Q: What is the target?

A: It is peptide deformylase from Shewanella, or possibly one domain of it. This enzyme removes the formyl group from newly made proteins.

Q: The target sequence is MPASDIMTIAQSGEAILNRQAQAVISFDPALVQLTENMIATMTAANGVGIAAPQVFSDLAVFIMHSRSNDRYPNAPETSATVVINPRIIAYSDEMELGSEGCLSIAERRVDVLRHKTINVQYQSLSGEVIKQQLSDFVARIFQHEFDHLQGITLLERITMADQTASQAGNQEISTEQNQQNQHTQGAVE

The starting minibinder is EEFDYEELQRAPEEANRAYRRYRRSLDSPDGDEALRAFLEALREYKRLFRLFRRYNPDPYEGFKF

Where do they meet?

A: The binder's two helices lie against target residues Asp93 to Gly98, Asp111 and Leu113. Its tail reaches a neighboring patch that includes target Val48, Tyr72 and Phe137. Every structure and outcome here comes from computation, with nothing measured in an experiment. Each candidate edits the running best, initially the starting binder, and is compared with it.

Q: Candidate 1 changes arginine 20 to lysine, arginine 43 to methionine and tyrosine 45 to methionine. Arg20 touches target Asp93, Arg43 has no steady partner, and Tyr45 contacts target Leu97 and Leu113.

A: These edits are predicted to destabilize the complex and are dropped. No reliable placement emerges. Losing Tyr45's ring and its hydrogen bond to Leu97's backbone may contribute.

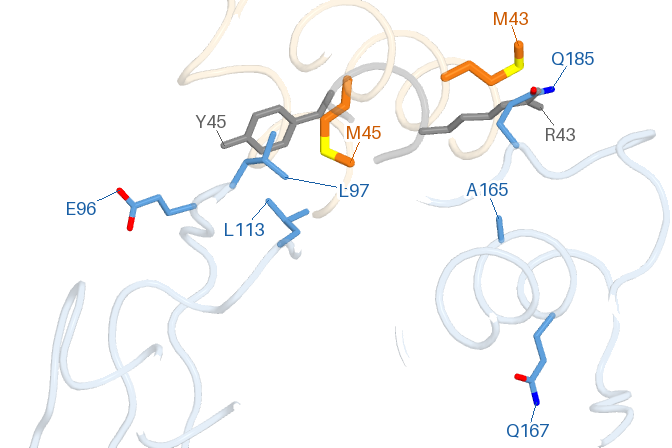
Tyrosine 45 and arginine 43 to methionine near target Leu97 and Leu113, with old side chains gray, new ones orange and target residues blue. Throughout, dashed lines are the polar contacts of just the one model drawn; some don't hold up in repeat predictions, and the text doesn't count them.

Q: Candidate 2 changes leucine 35 to arginine, glycine 62 to aspartate and lysine 64 to isoleucine. Leu35 is free, Gly62 grazes target Arg109, and Lys64 meets target Val48, Gly101 and Leu103.

A: Predicted to stabilize the complex, this becomes the running best. Arg35 brushes target Ala161 and Asp162, Asp62 forms a salt bridge with target Arg71, and Ile64 adds target Cys102. Charge pairing and nonpolar packing could both help.

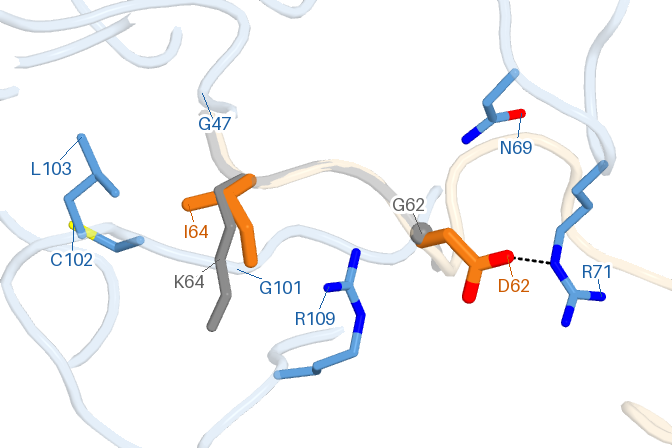
Lysine 64 to isoleucine and glycine 62 to aspartate, with target Arg71, Cys102 and Leu103.

Q: Candidate 3 changes glutamate 14 to aspartate, alanine 15 to asparagine and glutamate 61 to alanine. Only Glu61 has steady partners: target Arg71, Ser99 and Arg109.

A: The set is predicted to stabilize the complex and is kept. Asn15 grazes target Leu113. Ala61 retains the Arg71 contact and a backbone bond to Arg109 but loses a salt bridge and the Ser99 bond, leaving the gain unexplained.

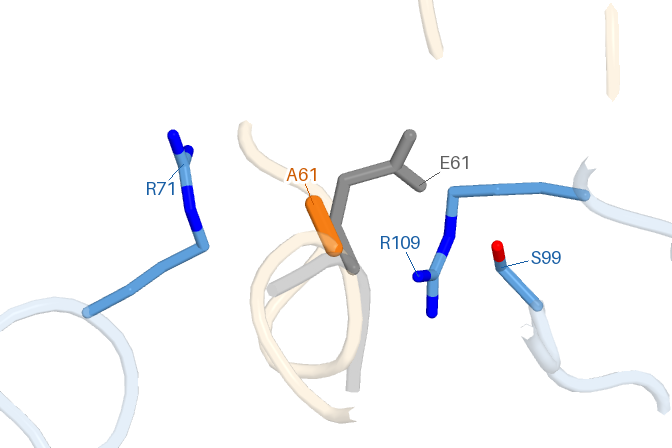
Glutamate 61 to alanine, with target Arg71, Ser99 and Arg109.

Q: Candidate 4 changes asparagine 16 to histidine, tyrosine 22 to phenylalanine, phenylalanine 49 to serine and proline 57 to tyrosine. Asn16 contacts target Glu94 and Met95, Tyr22 is free, Phe49 covers target Leu97, Gly98 and Asp111, and Pro57 grazes target Arg71.

A: Strong destabilization is predicted, with no dependable pose, so all are discarded. Serine probably cannot fill Phe49's space, though any of the edits could contribute.

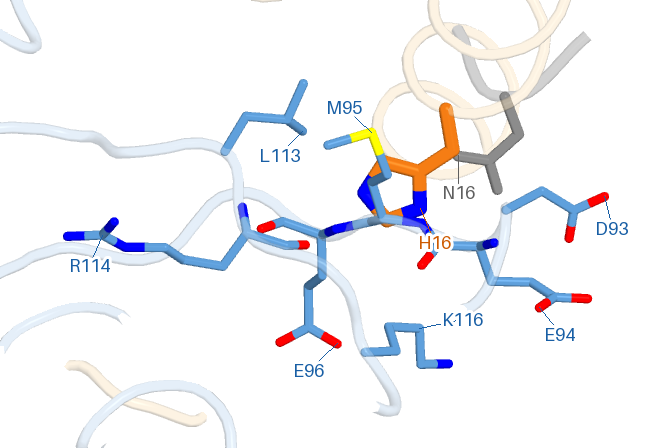
Asparagine 16 to histidine, overlaid on the earlier pose near target Glu94 and Met95.

Q: Candidate 5 changes glutamate 13, which lacks a partner, to arginine, and asparagine 16, beside target Glu94 and Met95, to serine.

A: The pair is predicted to stabilize the complex and carries forward. Arg13 stays free, while Ser16 hydrogen-bonds to the backbones of target Asp93 and Met95. A small hydroxyl may suit that strand edge, but the charge reversal at 13 could also matter.

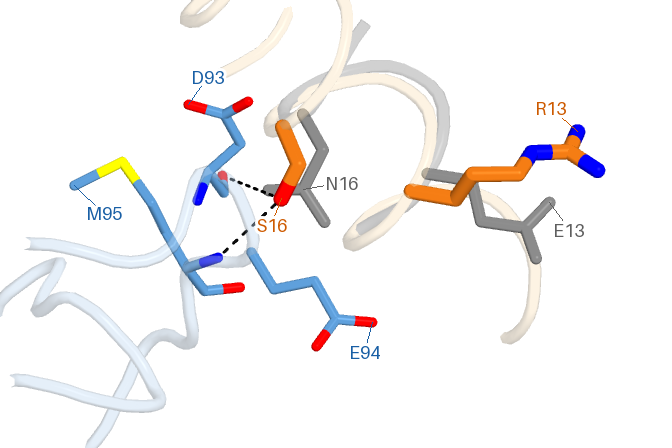
Asparagine 16 to serine and glutamate 13 to arginine, with target Asp93 to Met95.

Q: Candidate 6 changes arginine 20 to lysine and arginine 23 to methionine. Both arginines form salt bridges with target Asp93.

A: The prediction is a destabilized complex, so both are dropped. Lys20 keeps its bridge, while Met23 finds no partner. Lysine may hold Asp93 less well unaided, but neither edit is isolated.

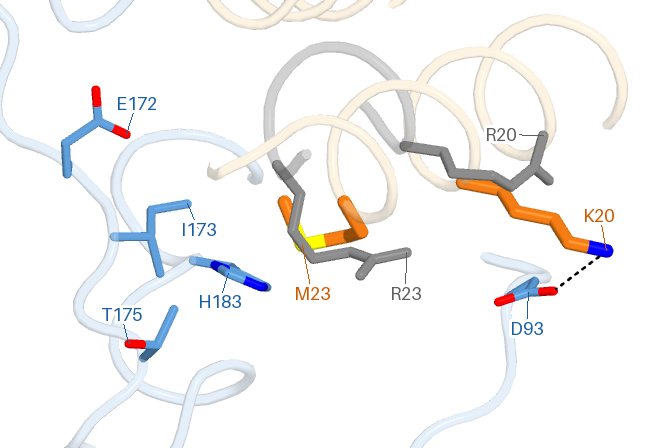
Arginine 23 to methionine and arginine 20 to lysine, near target Asp93.

Q: Candidate 7 changes tyrosine 45 to tryptophan and tyrosine 60 to asparagine. Tyr45 lies on target Glu96, Leu97 and Leu113. Tyr60 contacts target Tyr72, Gly98, Ser99, Arg109, Phe137 and Arg140.

A: They are predicted to destabilize the complex severely and are rejected. Trp45 adds target Met95 but loses the hydrogen bond to Leu97. Asn60 loses every steady contact, suggesting that this position needs a ring.

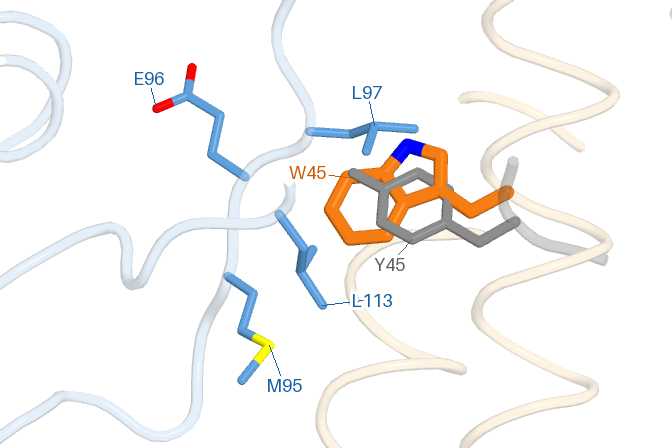
Tyrosine 45 to tryptophan, with target Met95, Glu96, Leu97 and Leu113.

Q: Candidate 8 changes tyrosine 19 to histidine, lysine 46 to glutamine and arginine 53 to lysine. On the target, Tyr19 touches Met95 and His115, Lys46 touches Leu97 and pairs with Asp162, and Arg53 pairs with Asp111.

A: Predicted stability is essentially unchanged, and the running best stands. His19 trades His115 for a hydrogen bond to target Thr164, Gln46 loses its salt bridge, and Lys53 keeps its own. Gains and losses may cancel.

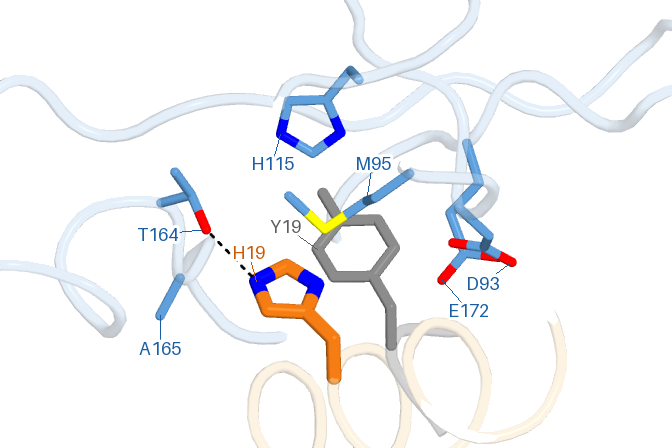
Tyrosine 19 to histidine, with target Met95, His115 and Thr164.

Q: Candidate 9 changes leucine 42 to isoleucine and phenylalanine 63 to alanine. Leu42 touches target Leu113 and Ala161. Phe63 nestles among target Val48, Arg67 to Asn69, Tyr72 and Phe137.

A: A large destabilization is predicted, and neither stays. Ile42 loses Ala161, Ala63 packs against Phe137 alone, and the binder shifts, breaking contacts elsewhere. The ring probably anchors the tail.

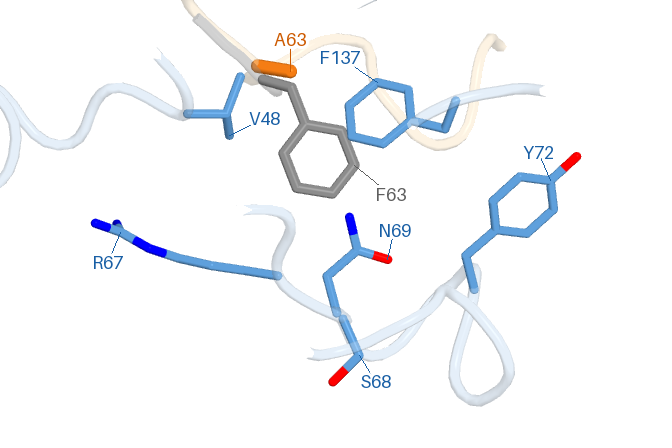
Phenylalanine 63 to alanine, with target Val48, Tyr72 and Phe137.

Q: Candidate 10 changes glutamate 6 to arginine, tyrosine 19 to histidine, arginine 53 to lysine and proline 57 to glycine. Glu6 and Pro57 are free, Tyr19 touches target Met95 and His115, and Arg53 pairs with target Asp111.

A: This combination is predicted to stabilize the complex and is adopted. His19 bonds to target Thr164, Lys53 keeps its bridge, and binder Asp58 gains one with target Arg109. Glycine may let the tail settle differently, though no edit earns sole credit.

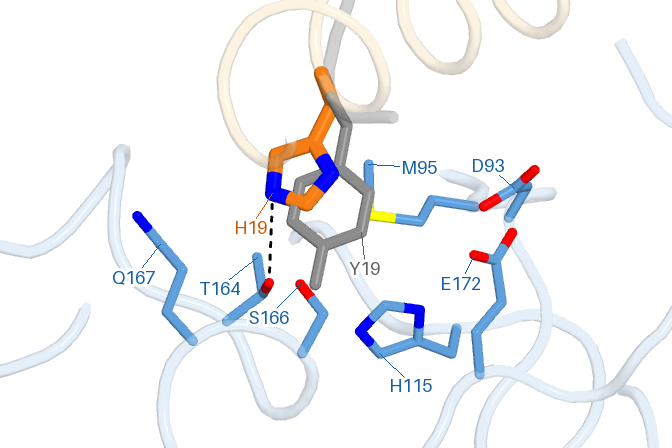
Tyrosine 19 to histidine, near target Met95 and Thr164.

Q: Candidate 11 changes arginine 13 to glutamine, arginine 17 to glutamate, arginine 23 to lysine and alanine 61 to proline. Arg13 and Arg17 are free, Arg23 pairs with target Asp93, and Ala61 contacts target Arg71 and Arg109.

A: The edits are set aside, being predicted to destabilize the complex. Lys23 leaves Asp93, and Pro61 loses the backbone bond to Arg109. Proline's constrained backbone may fit poorly, or reduced positive charge may hurt near this acidic strand.

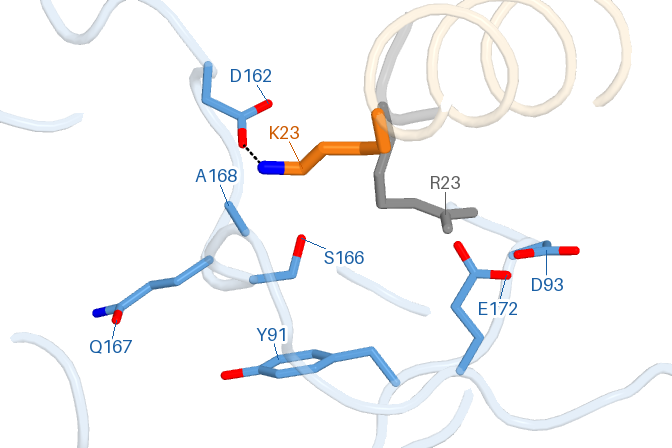
Arginine 23 to lysine, with target Asp93, Ser166 and Gln167.

Q: Candidate 12 changes arginine 24 to phenylalanine, phenylalanine 38 to tyrosine and aspartate 58 to asparagine. Arg24 is free, Phe38 rests on target Leu113 and Asp162, and Asp58 engages target Ser99 and Arg109.

A: Destabilization is predicted, so the running best holds. Tyr38 only skims the target, and Asn58 bonds to target Ser99 and Tyr72 but loses the salt bridge. Looser packing and lost charge are both plausible causes.

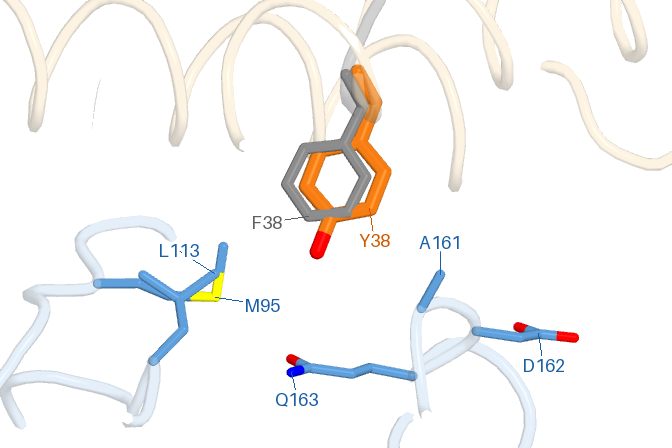
Phenylalanine 38 to tyrosine, with target Leu113, Ala161 and Asp162.

Q: Candidate 13 changes serine 16 to asparagine and tyrosine 60 to phenylalanine. Ser16 bonds to target Asp93 and Met95, and Tyr60 sits among target Tyr72, Phe137 and Arg140.

A: The complex is predicted to be about equally stable, and neither is kept. Asn16 retains the Met95 bond, and Phe60 preserves every contact. The hydroxyl at 60 seems dispensable, and any advantage of serine at 16 looks modest.

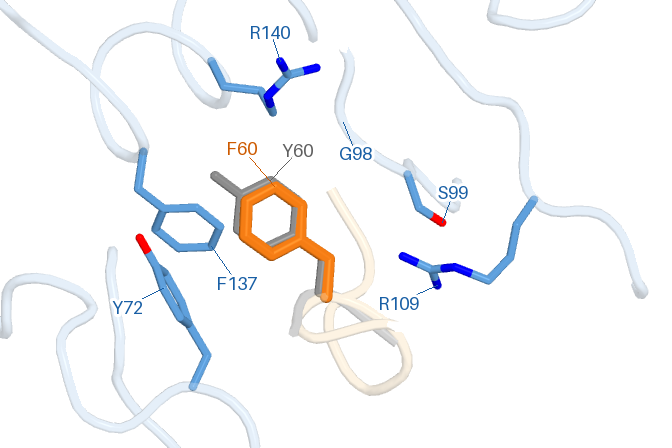
Tyrosine 60 to phenylalanine, with target Tyr72, Phe137 and Arg140.

Q: Candidate 14 changes leucine 39 to aspartate and aspartate 62 to glutamate. Leu39 touches target Ala161 and Asp162, and Asp62 pairs with target Arg71.

A: This pair is predicted to destabilize the complex and is dropped. Asp39 loses contact, perhaps repelled by Asp162. Glu62 merely brushes target Asn69, so the salt bridge may depend on side-chain length.

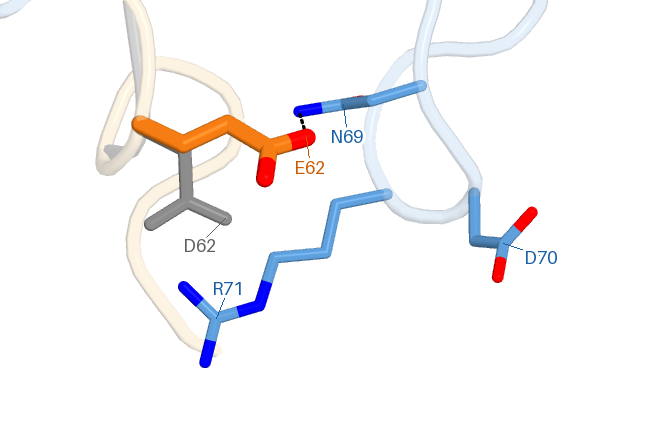
Aspartate 62 to glutamate, with target Asn69 and Arg71.

Q: Candidate 15 changes leucine 8, which has no partner, to tyrosine, and arginine 23, paired with target Asp93, to methionine.

A: Stabilization is predicted, and both carry forward. Tyr8 stays free, while Met23 rests against target Gln167. Unlike candidate 6, this keeps binder Arg20, which may suffice for Asp93. Binder His19 also loses its bond to target Thr164, so the contacts only partly explain the gain.

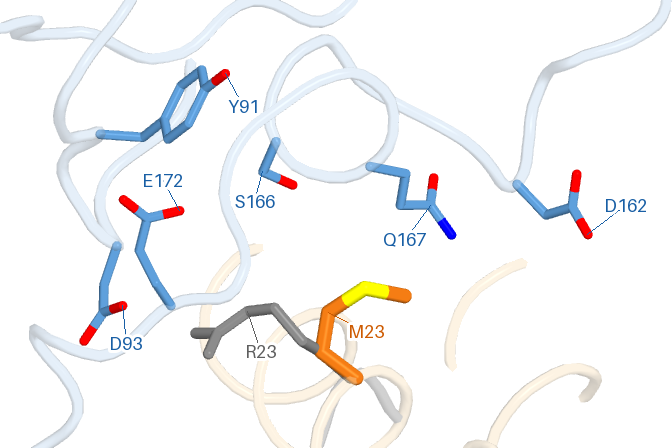
Arginine 23 to methionine, with target Asp93 and Gln167.

Q: Candidate 16 changes histidine 19 to tryptophan, arginine 24 to lysine, arginine 35 to asparagine and leucine 39 to asparagine. His19 touches target Met95, Arg24 is free, Arg35 pairs with target Asp162, and Leu39 touches target Ala161 and Asp162.

A: They are predicted to destabilize the complex sharply and are discarded. No trustworthy pose remains, but crowding at 19 or a lost hold around Asp162 could be responsible.

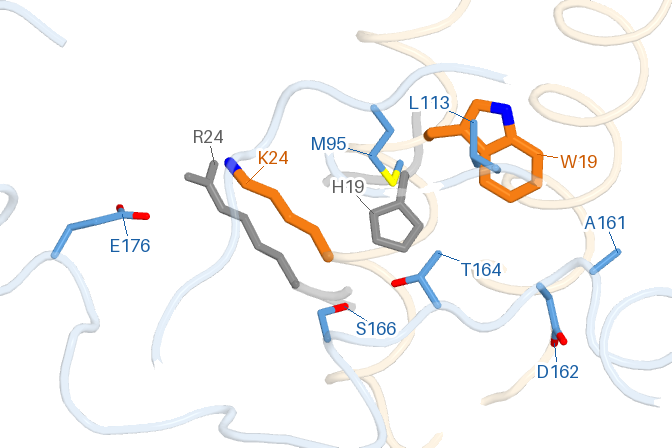
Histidine 19 to tryptophan and arginine 24 to lysine, overlaid on the earlier pose near target Met95 and Thr164.

Q: Candidate 17 changes aspartate 4, which is free, to asparagine, and lysine 46, resting on target Leu97, to glutamine.

A: The complex is predicted to be destabilized, so neither is retained. Gln46 still touches Leu97, but binder Phe38 and Leu39 lose target Asp162. Lysine may help attract that acidic loop, although candidate 8 carries the same edit without a net loss.

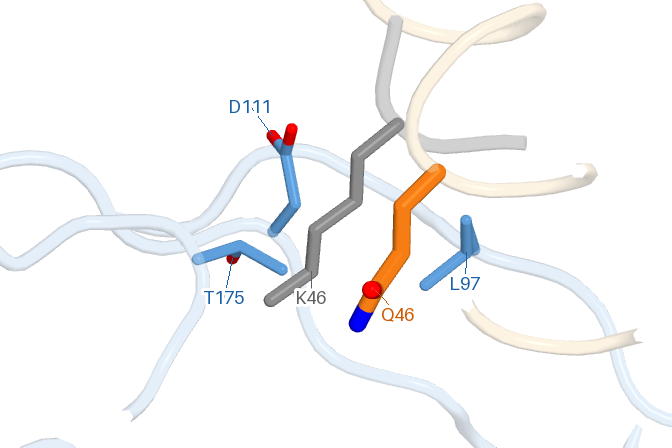
Lysine 46 to glutamine, with target Leu97 and Asp111.

Q: Which design is best overall?

A: Candidate 15, which accumulates the edits of candidates 2, 3, 5 and 10, is predicted to form a far more stable complex than the start. Its sequence is EEFDYREYQRAPRDNSRAHRRYMRSLDSPDGDEARRAFLEALREYKRLFRLFKRYNGDPYADFIF

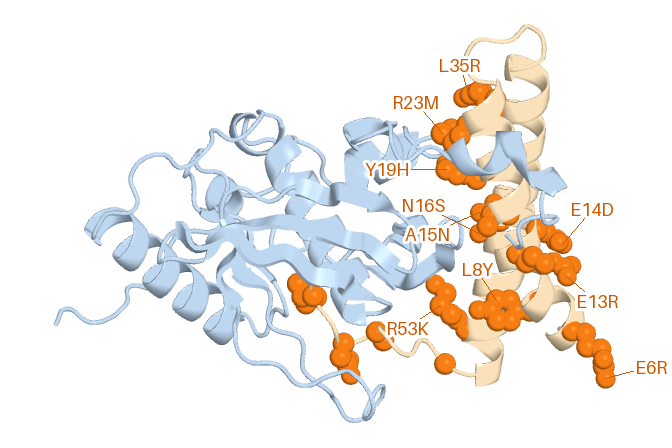
The final complex, with the target pale blue, the binder pale orange and side chains that differ from the start as orange spheres.

Q: What does this target want from a binder?

A: The predictions favor an aromatic tail, with tyrosine or phenylalanine at 60 and phenylalanine at 63 around target Tyr72 and Phe137. Binder Ile64 and the unedited Phe65 add packing and backbone bonds to target Val48 and Gly101. On the second helix, they favor Phe38, Leu39, Leu42, Tyr45 and Phe49 over target Leu97, Leu113 and Ala161.

Around these, the favored designs match charges: binder Arg20, Arg35 and Lys53 meet target Asp93, Asp162 and Asp111, while binder Asp58 and Asp62 meet target Arg109 and Arg71. Serine or asparagine at 16 bonds to the target's backbone.

Since edits come in groups, individual effects remain inferences. Still, the predictions argue against small replacements for the rings at 49, 60 and 63, polar residues at 39, proline at 61 and a longer acid at 62.